# Reading a Nanobody Interface on Phosphatase NudJ

Our target is the phosphatase NudJ: MVWKPHVTVAAVVEWEGRFLMVEERPEGDAVVYNQPAGHLDPGESLTHAVIRETREETAWGFQPEALVGVYLWQPDPADTERSFLRIAFTGSLTEHDPNQALDQEIIRTCWKRPEELEAHAVGLRSPLVMRCIRDYQAGHRYPLALLGHLLPPGCP

Our starting binder is a nanobody: EVQLVESGGGLVQPGGSLTLSCAASGSTFNVNVMAWYRQAPGKKRELVAGIISNGDIIYADSVKGRFTISRDNAKNSVYLQMNSLRAEDTAVYYCAVIYLSSPQETHWGQGTLVTVSS

Backbone model:
Amino acid sequence: MVWKPHVTVAAVVEWEGRFLMVEERPEGDAVVYNQPAGHLDPGESLTHAVIRETREETAWGFQPEALVGVYLWQPDPADTERSFLRIAFTGSLTEHDPNQALDQEIIRTCWKRPEELEAHAVGLRSPLVMRCIRDYQAGHRYPLALLGHLLPPGCP
Amino acid sequence: EVQLVESGGGLVQPGGSLTLSCAASGSTFNVNVMAWYRQAPGKKRELVAGIISNGDIIYADSVKGRFTISRDNAKNSVYLQMNSLRAEDTAVYYCAVIYLSSPQETHWGQGTLVTVSS
């Protein structure tokens, strides 16, 4: 069996120095903050995945415009079997559906300044949360054409 | 084709209160944020408070706990309750409607002056 990382996507969206975040309670008591993010599904492009995850977690439409970065993260130094590959996008929000229910683990959306996310007692889903923000603020923008999708016809 | 009219500005003593009102006319379809900005003399215009279409509310740090933004959808209006006013709150306050997909298409009101002075 070939080892495979978790392939995930994330949306970095900024307005007035604040970033779109999801407040979530992943299996446990702790509330944490993350970008809108989630796993790539079988048969979908990376761009479709980030649009879908942003919609599911925030009820916002999202238009990807650039990549912020690609990150490999191993949460536990002693667990070589569990790693995450995150493809982080930036772009524009589009329509909002006020009637859409959010995923069960999502408490709410919110807009946070980086200083608020770095304050003591604030939990982050991973070190990738602030890394994506710092790279975005440093002006990291790469063309979407970097992503080559060789998928069967009809795949989103 | 959104038109915005602010009212409620004036002169107030430090520690006092004012309520600003903004009436919107025209279509607000697809508006993502209804907000208050302010501009003091010689300063750049800054966000004071905003209501995002998903219900989220944002405040500038300098006004948190003192100002409250609210919206009345039936009257197509947004309000800013300003309490515990300070001299540094002196500014022209502008109502804005913002499309987060096209921020360059923000619509602004004419502004209403708030002066906080002894």
């Amino acid at each position: 069996m070939v080892w495979k990382p978790h392939v995930t996507v994330a949306a970095v969206v900024e307005w007035e120095g604040r970033f779109l975040m999801v407040e979530e309670r992943p299996e446990g008591d702790a509330v944490v903050y993350n970008q809108p993010a989630g796993h790539l599904d079988p048969g979908e492009s990376l761009t479709h995945a980030v649009i879908r995850e942003t919609r599911e977690e925030t009820a916002w439409g999202f238009q990807p415009e650039a990549l912020v970065g690609v990150y490999l993260w191993q949460p536990d130094p002693a667990d070589t079997e569990r790693s995450f590959l995150r493809i982080a996008f930036t772009g524009s929000l589009t329509e909002h559906d006020p009637n859409q229910a959010l995923d069960q683990e999502i408490i709410r959306t919110c807009w946070k300044r980086p200083e608020e996310l770095e304050a003591h007692a604030v939990g982050l889903r991973s070190p990738l949360v602030m890394r994506c923000i710092r790279d975005y603020q440093a002006g990291h923008r790469y063309p979407l054409a970097l992503l080559g999708h060789l998928l069967p016809p009809g795949c989103p | 084709e959104v038109q915005l009219v602010e009212s409620g500005g004036g002169l107030v003593q430090p520690g006092g209160s004012l309520t600003l009102s903004c009436a919107a006319s025209g279509s607000t379809f697809n508006v993502n944020v209804m907000a208050w900005y302010r501009q003091a003399p010689g300063k750049k215009r800054e966000l004071v408070a905003g209501i995002i279409s998903n219900g989220d509310i944002i405040y500038a740090d300098s006004v948190k706990g003192r100002f409250t933004i609210s919206r009345d959808n039936a009257k197509n209006s947004v309000y800013l309750q300003m309490n515990s006013l300070r001299a540094e709150d002196t500014a022209v306050y502008y109502c804005a409607v913002i499309y987060l997909s096209s921020p360059q298409e923000t619509h602004w009101g004419q502004g209403t002056l708030v002066t906080v002075s002894s």

Residues are numbered sequentially along each chain, with no antibody numbering scheme. Every structure and binding outcome here comes from computational prediction, and none has been measured.

The site on NudJ is built mostly from strands. They present three tryptophans, Trp15, Trp60 and Trp111, along with Arg18, Leu93, Thr109, Cys110 and Arg113. A loop adds Glu16, and a helix adds Glu116.

All three of the nanobody's binding loops, CDR1, CDR2 and CDR3, meet this surface. The framework joins in too: its Tyr37 hydrogen-bonds to the target's Glu16, and its Asp61 and Lys64 form salt bridges with the target's Arg113 and Glu116, respectively. Each variant makes one substitution in the best design so far, which we call the working design, and is compared with it.

## CDR2 and CDR3 against the strands

We begin in CDR2 with N54H, replacing an asparagine that hydrogen-bonds to the target's Thr109. The substitution likely leaves complex formation about where it was. The histidine rests on the target's Pro98 instead, while the binder's Ser53 gains a hydrogen bond to the target's His96. The gains may simply offset the loss, and Asn54 stays.

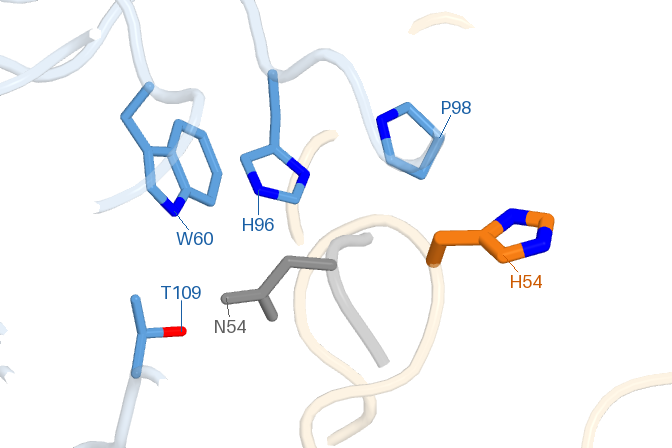
N54H, with the old side chain in gray, the new one in orange, and target residues Trp60, His96, Pro98 and Thr109 in blue. Here and below, any dashes link polar atoms that lie close in one sampled model; the discussion ignores those that don't recur across predictions.

Farther along the loop, I58W replaces an isoleucine lying against the target's Trp15 and Arg18. Predicted affinity turns out far lower. The variant cannot be placed on the target with confidence, so we have no new contacts to read. Plausibly the indole ring is too big for the space, and we keep Ile58.

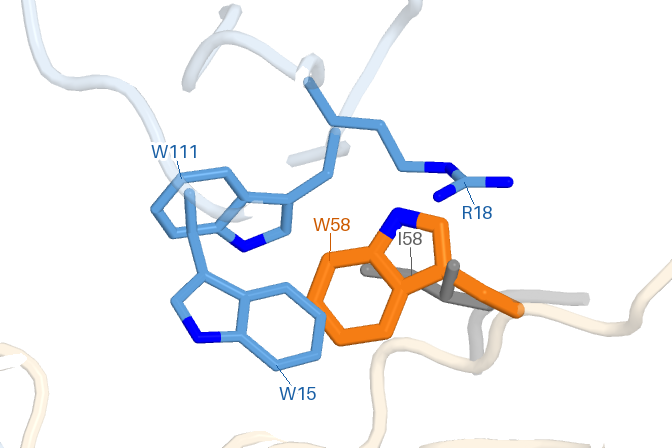
I58W, shown with the target's Trp15, Arg18 and Trp111.

In CDR3, the binder is changed by L100Q, at a leucine touching the target's Leu93 and all three tryptophans. What follows for predicted binding is severe impairment. Of those partners, glutamine retains only Leu93, and the binder's Asn54 trades its hydrogen bond to Thr109 for contact with Trp60. A polar amide seems a poor match for this aromatic surface, so the leucine remains.

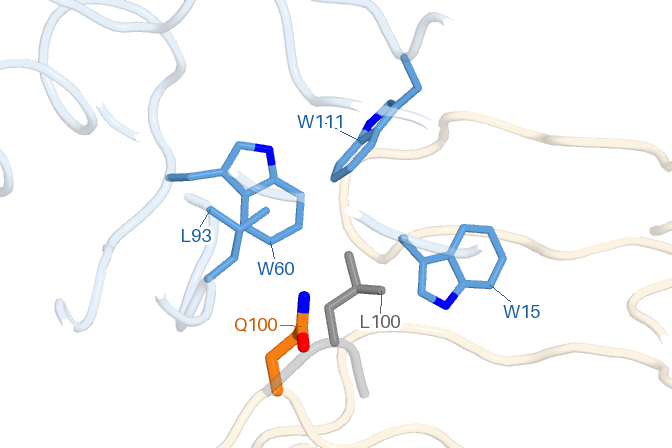
L100Q among the target's Trp15, Trp60, Leu93 and Trp111.

Next door, S101V replaces a serine that only grazes the target's Ser92 and Leu93. This likely has little effect on complex formation. Valine meets the target's Thr94, and the binder's Ser102 forms a backbone hydrogen bond with Leu93. The contacts do not explain why these additions bring no benefit, and we stay with serine.

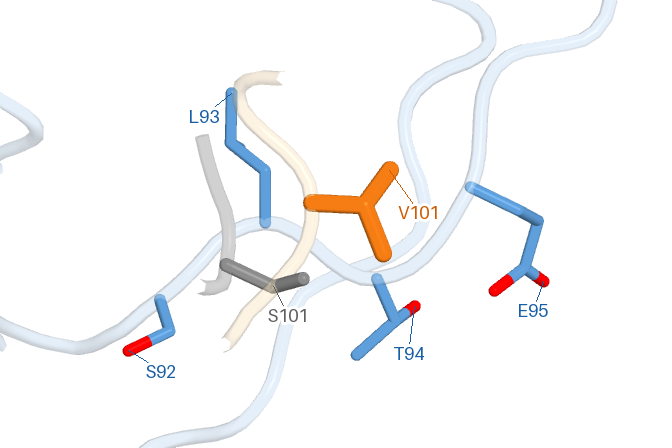
S101V beside the target's Ser92, Leu93, Thr94 and Glu95.

Back in CDR2, N54Y again removes the asparagine bonded to the target's Thr109. Computed affinity turns out essentially unchanged. Tyrosine lies against the target's His96 and Pro98 and hydrogen-bonds to the backbone of Asp97, but the binder's Tyr59 loses its backbone bond to the target's Arg18. This looks like another even trade, and the working design stands.

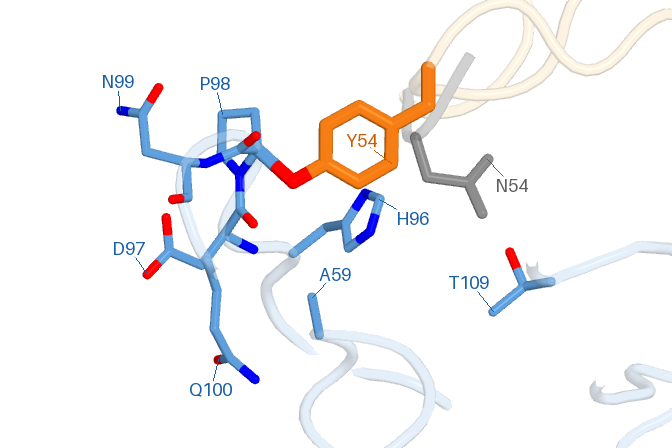
N54Y with nearby target residues, including His96, Asp97, Pro98 and Thr109.

## Around the target's Cys110, Trp15 and Thr109

Now the binder is changed by D56P, at an aspartate resting on the target's Cys110. What follows for modelled binding is impairment. Proline touches the target's Trp111, and the binder's Ser53 gains contact with the target's Trp60 and His96, including a hydrogen bond to the latter. Losing a polar group or constraining the loop may outweigh those gains, so we retain Asp56.

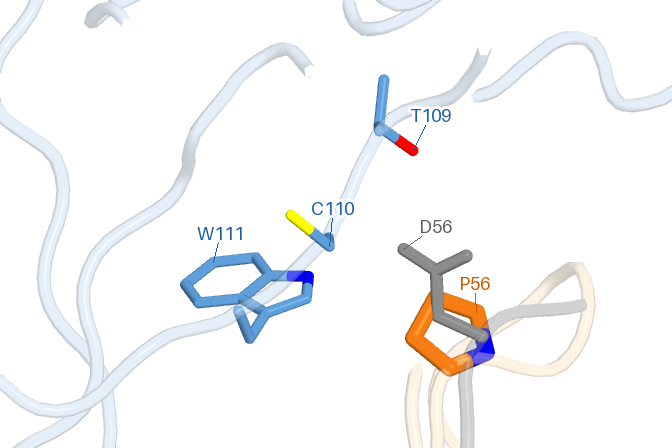
D56P beside the target's Thr109, Cys110 and Trp111.

In CDR1, V33Y replaces a valine that sits against the target's Trp15. The substitution likely disfavors complex formation, and strongly. No reliable arrangement of the complex emerges, so we can only suppose that the ring crowds a space suited to a compact side chain. Valine stays.

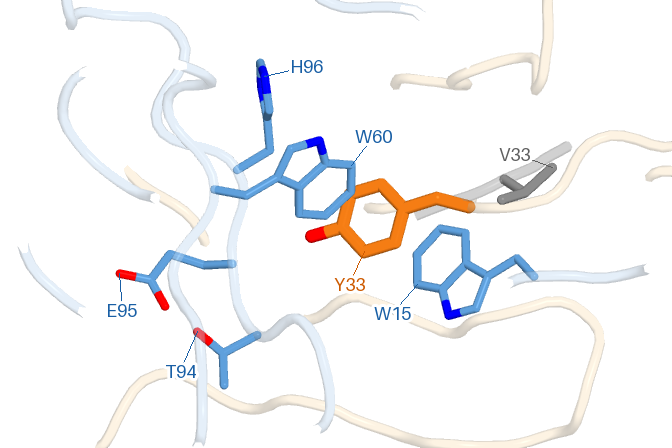
V33Y with the target's Trp15, Trp60, Thr94, Glu95 and His96.

D56I returns us to the aspartate beside the target's Cys110. Expected affinity turns out lower, and we set the variant aside. Like proline, isoleucine contacts the target's Trp111, and this time the binder's Ser101 gains a backbone hydrogen bond with the target's Leu93. Two quite different nonpolar residues both lose ground, which suggests that the aspartate's polarity or charge matters here.

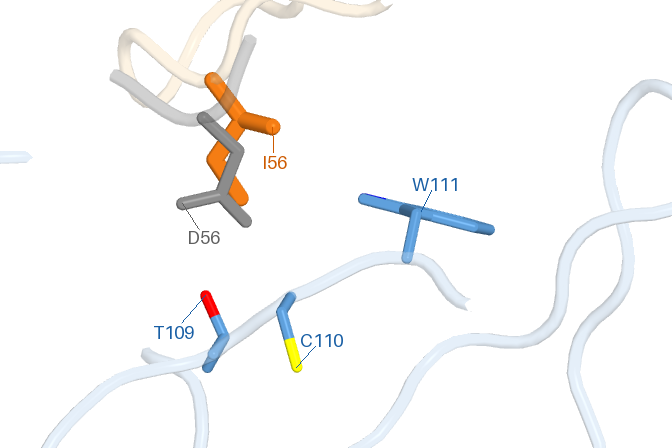
D56I next to the target's Thr109, Cys110 and Trp111.

The binder is next changed by N54S, shortening the residue that hydrogen-bonds to the target's Thr109. What follows for predicted binding is enhancement. Serine settles against the target's Trp60 and His96. Perhaps a small side chain can tuck in there, whereas histidine and tyrosine reach out toward Pro98 for no net gain. N54S enters the working design.

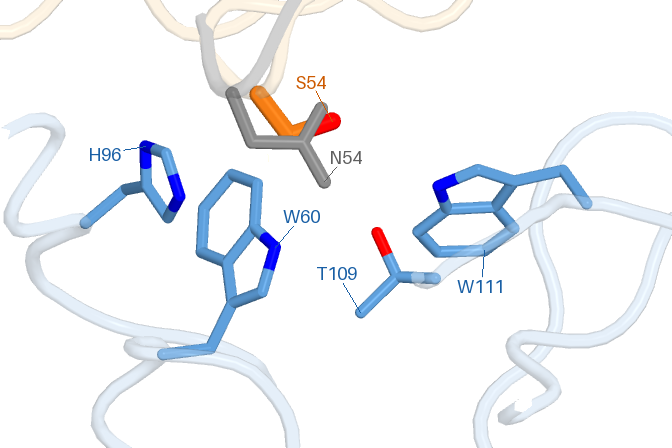
N54S with the target's Trp60, His96, Thr109 and Trp111.

## The side chains surrounding the target's Trp15

In CDR3, I98L replaces an isoleucine in contact with the target's Trp15. It likely leaves complex formation more or less unaffected. Leucine touches the same tryptophan, and the binder's Leu100 regains a contact with the target's Trp111 that the working design now lacks. The two isomers appear to do much the same job, and we keep Ile98.

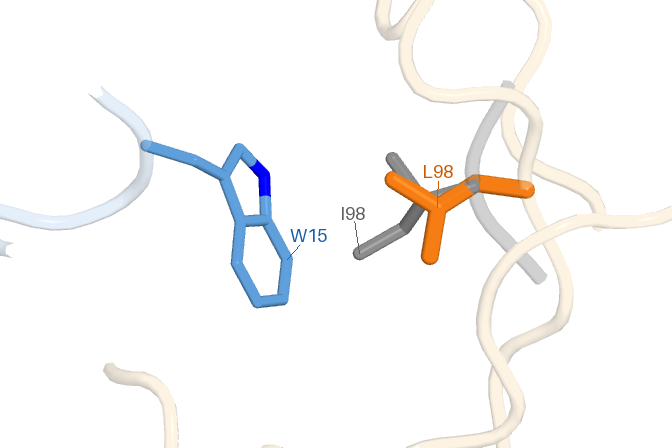
I98L beside the target's Trp15.

V33M revisits the CDR1 valine on the target's Trp15. Modelled affinity turns out much lower. Methionine still reaches Trp15, but the binder's Leu47 loses contact with the target's Glu16, and the binder's Ile52 loses the contact it now has with Trp15. Taken with the tyrosine result, this suggests that extra bulk at position 33 disturbs the surrounding fit. Val33 remains.

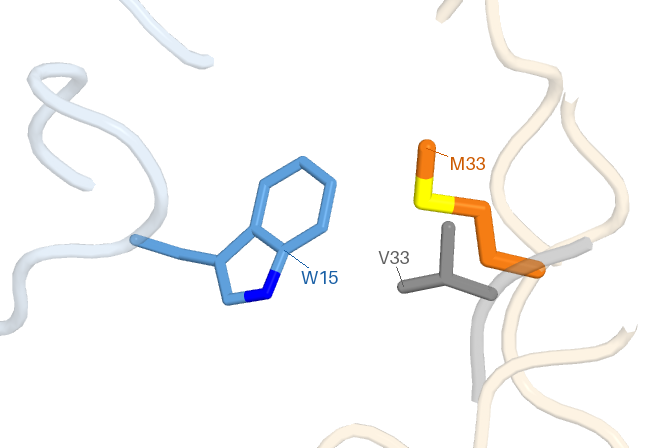
V33M beside the target's Trp15.

In CDR2, the binder is changed by I52F, at an isoleucine that touches the target's Trp15, Trp60 and Trp111 in the working design. What follows is an improvement in computed binding. Phenylalanine has the same partners, so their identity alone cannot explain the gain. Its broad, flat ring may cover the tryptophans more fully. We carry I52F forward alongside N54S.

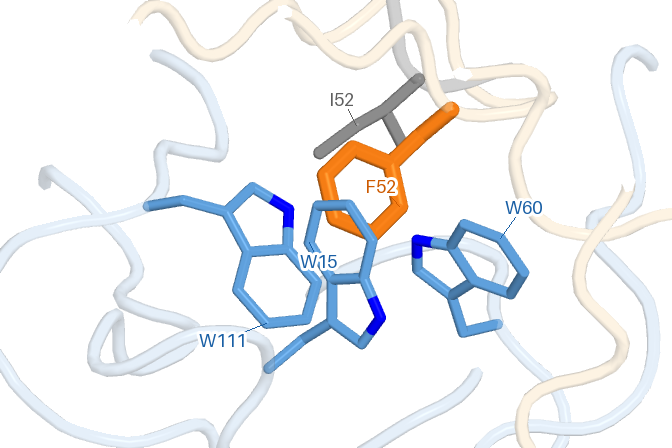
I52F among the target's Trp15, Trp60 and Trp111.

I58V trims one carbon from an isoleucine that now contacts the target's Trp15, Arg18 and Trp111. This likely favors complex formation. Valine preserves all of those contacts, so again we have to infer the reason. A tight space would account for both the gain with valine and the large loss with tryptophan, although the two are tested in different backgrounds. I58V joins the working design.

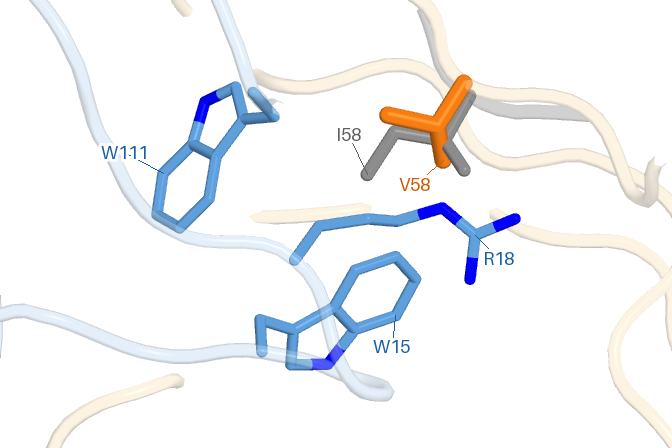
I58V with the target's Trp15, Arg18 and Trp111.

I98Y puts an aromatic ring in place of the CDR3 isoleucine on the target's Trp15. Predicted affinity turns out lower. Tyrosine maintains that contact, and the binder's Ala35 now touches Trp15 as well. Since leucine is tolerated here, the cost may come from the ring's bulk or its hydroxyl group. We continue with Ile98.

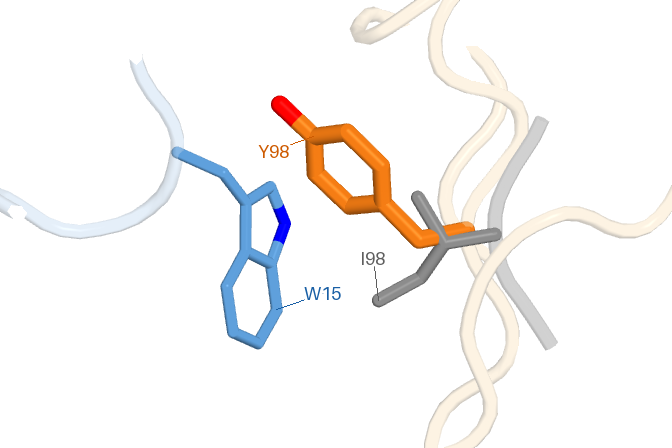
I98Y next to the target's Trp15.

## Along CDR2

The binder is changed by G50I, at a glycine that only brushes the target's Trp15. What follows for expected binding is a steep decline. The complex is too uncertain for us to read any contacts. Glycine has no side chain, and it may be leaving room for the tryptophan that isoleucine would take away. Gly50 stays.

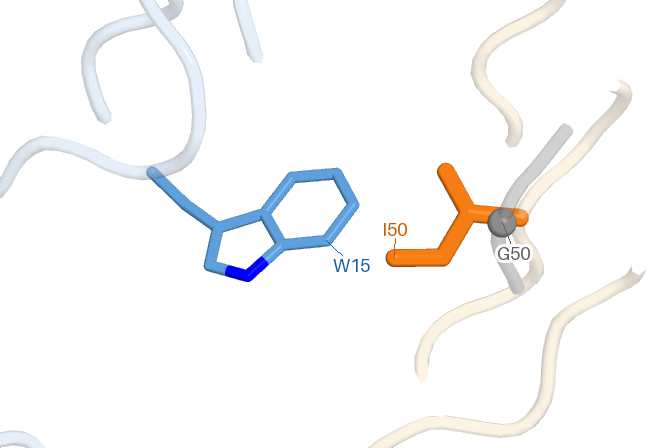
G50I near the target's Trp15.

F52P replaces the phenylalanine spanning the target's Trp15, Trp60 and Trp111. It likely disfavors complex formation by a wide margin. Proline reaches only Trp111, and the loop's other contacts shift. The binder's Ser53 meets the target's Trp60 and His96, and its Ser54 hydrogen-bonds to Thr109, while its Asp56 loses a hydrogen bond to Thr109 and its packing against Thr109 and Trp111. Lost aromatic coverage and an altered backbone probably both contribute, and we keep Phe52.

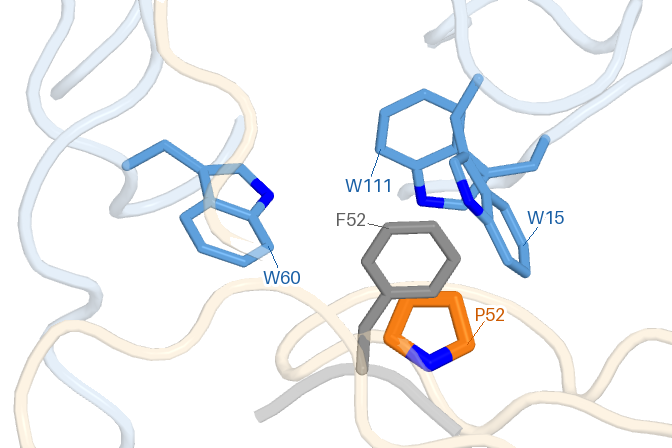
F52P among the target's Trp15, Trp60 and Trp111.

Y59F removes the hydroxyl from a tyrosine whose backbone hydrogen-bonds to the target's Arg18. Computed affinity turns out about the same. Phenylalanine makes that bond too, as we might expect for an interaction that does not use the side chain. The working design keeps Tyr59.

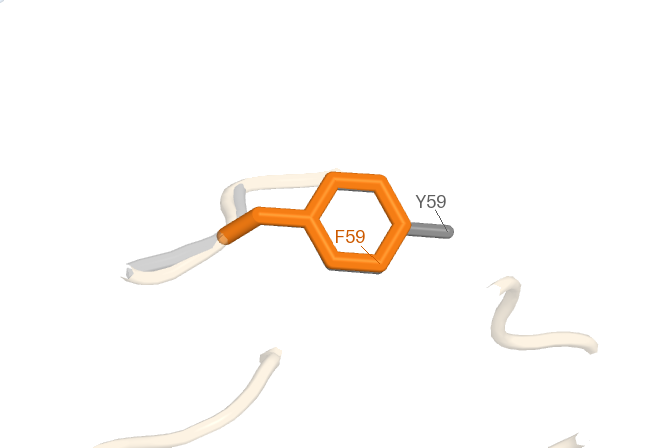
Y59F, with no target residue close enough to be drawn.

## The interface as a whole

The best design overall is N54S + I52F + I58V. It is predicted to bind far better than the start, and its interface is modelled with confidence.

Here is its sequence: EVQLVESGGGLVQPGGSLTLSCAASGSTFNVNVMAWYRQAPGKKRELVAGIFSSGDIVYADSVKGRFTISRDNAKNSVYLQMNSLRAEDTAVYYCAVIYLSSPQETHWGQGTLVTVSS

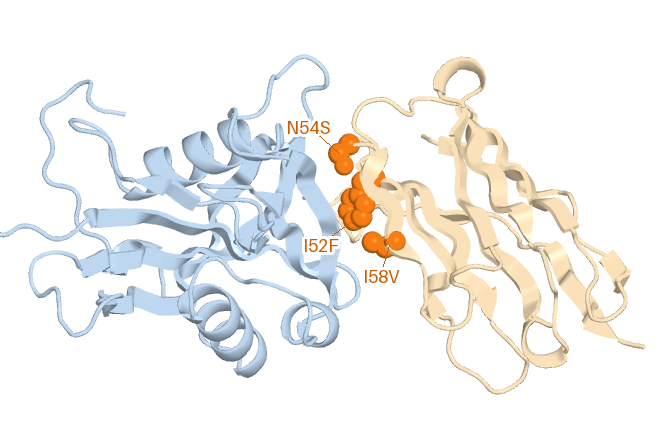
The whole final complex, with the target in pale blue, the binder in pale orange, and the side chains of N54S + I52F + I58V as orange spheres.

So what does NudJ want from a binder? The predictions favor a closely fitted hydrophobic surround for its Trp15, supplied by the binder's Val33, Leu47, Phe52, Val58, Ile98 and Leu100. Position 52 does best with an aromatic ring spanning the three tryptophans. Positions 33 and 58 favor compact valines, position 98 accepts isoleucine or leucine, position 100 prefers leucine to a polar amide, and position 50 fares better left as glycine.

Around that core, the predictions favor a small serine at binder position 54 and an aspartate at 56, which in the final model hydrogen-bonds to the target's Thr109 and Trp111. The binder's Asn32, Tyr37 and Lys64 add polar links to the target's Thr94 backbone, Glu16 and Glu116, respectively, though no variant tests them. Binder positions 59 and 101 bond through their backbones, and each tolerates the substitution tried.

The predictions argue against added bulk at binder positions 33, 50, 58 and 98, nonpolar replacements at 56, and proline at 52. On this surface, a new contact is no guarantee of better predicted binding, and the favored side chain appears to be the one that matches the space available.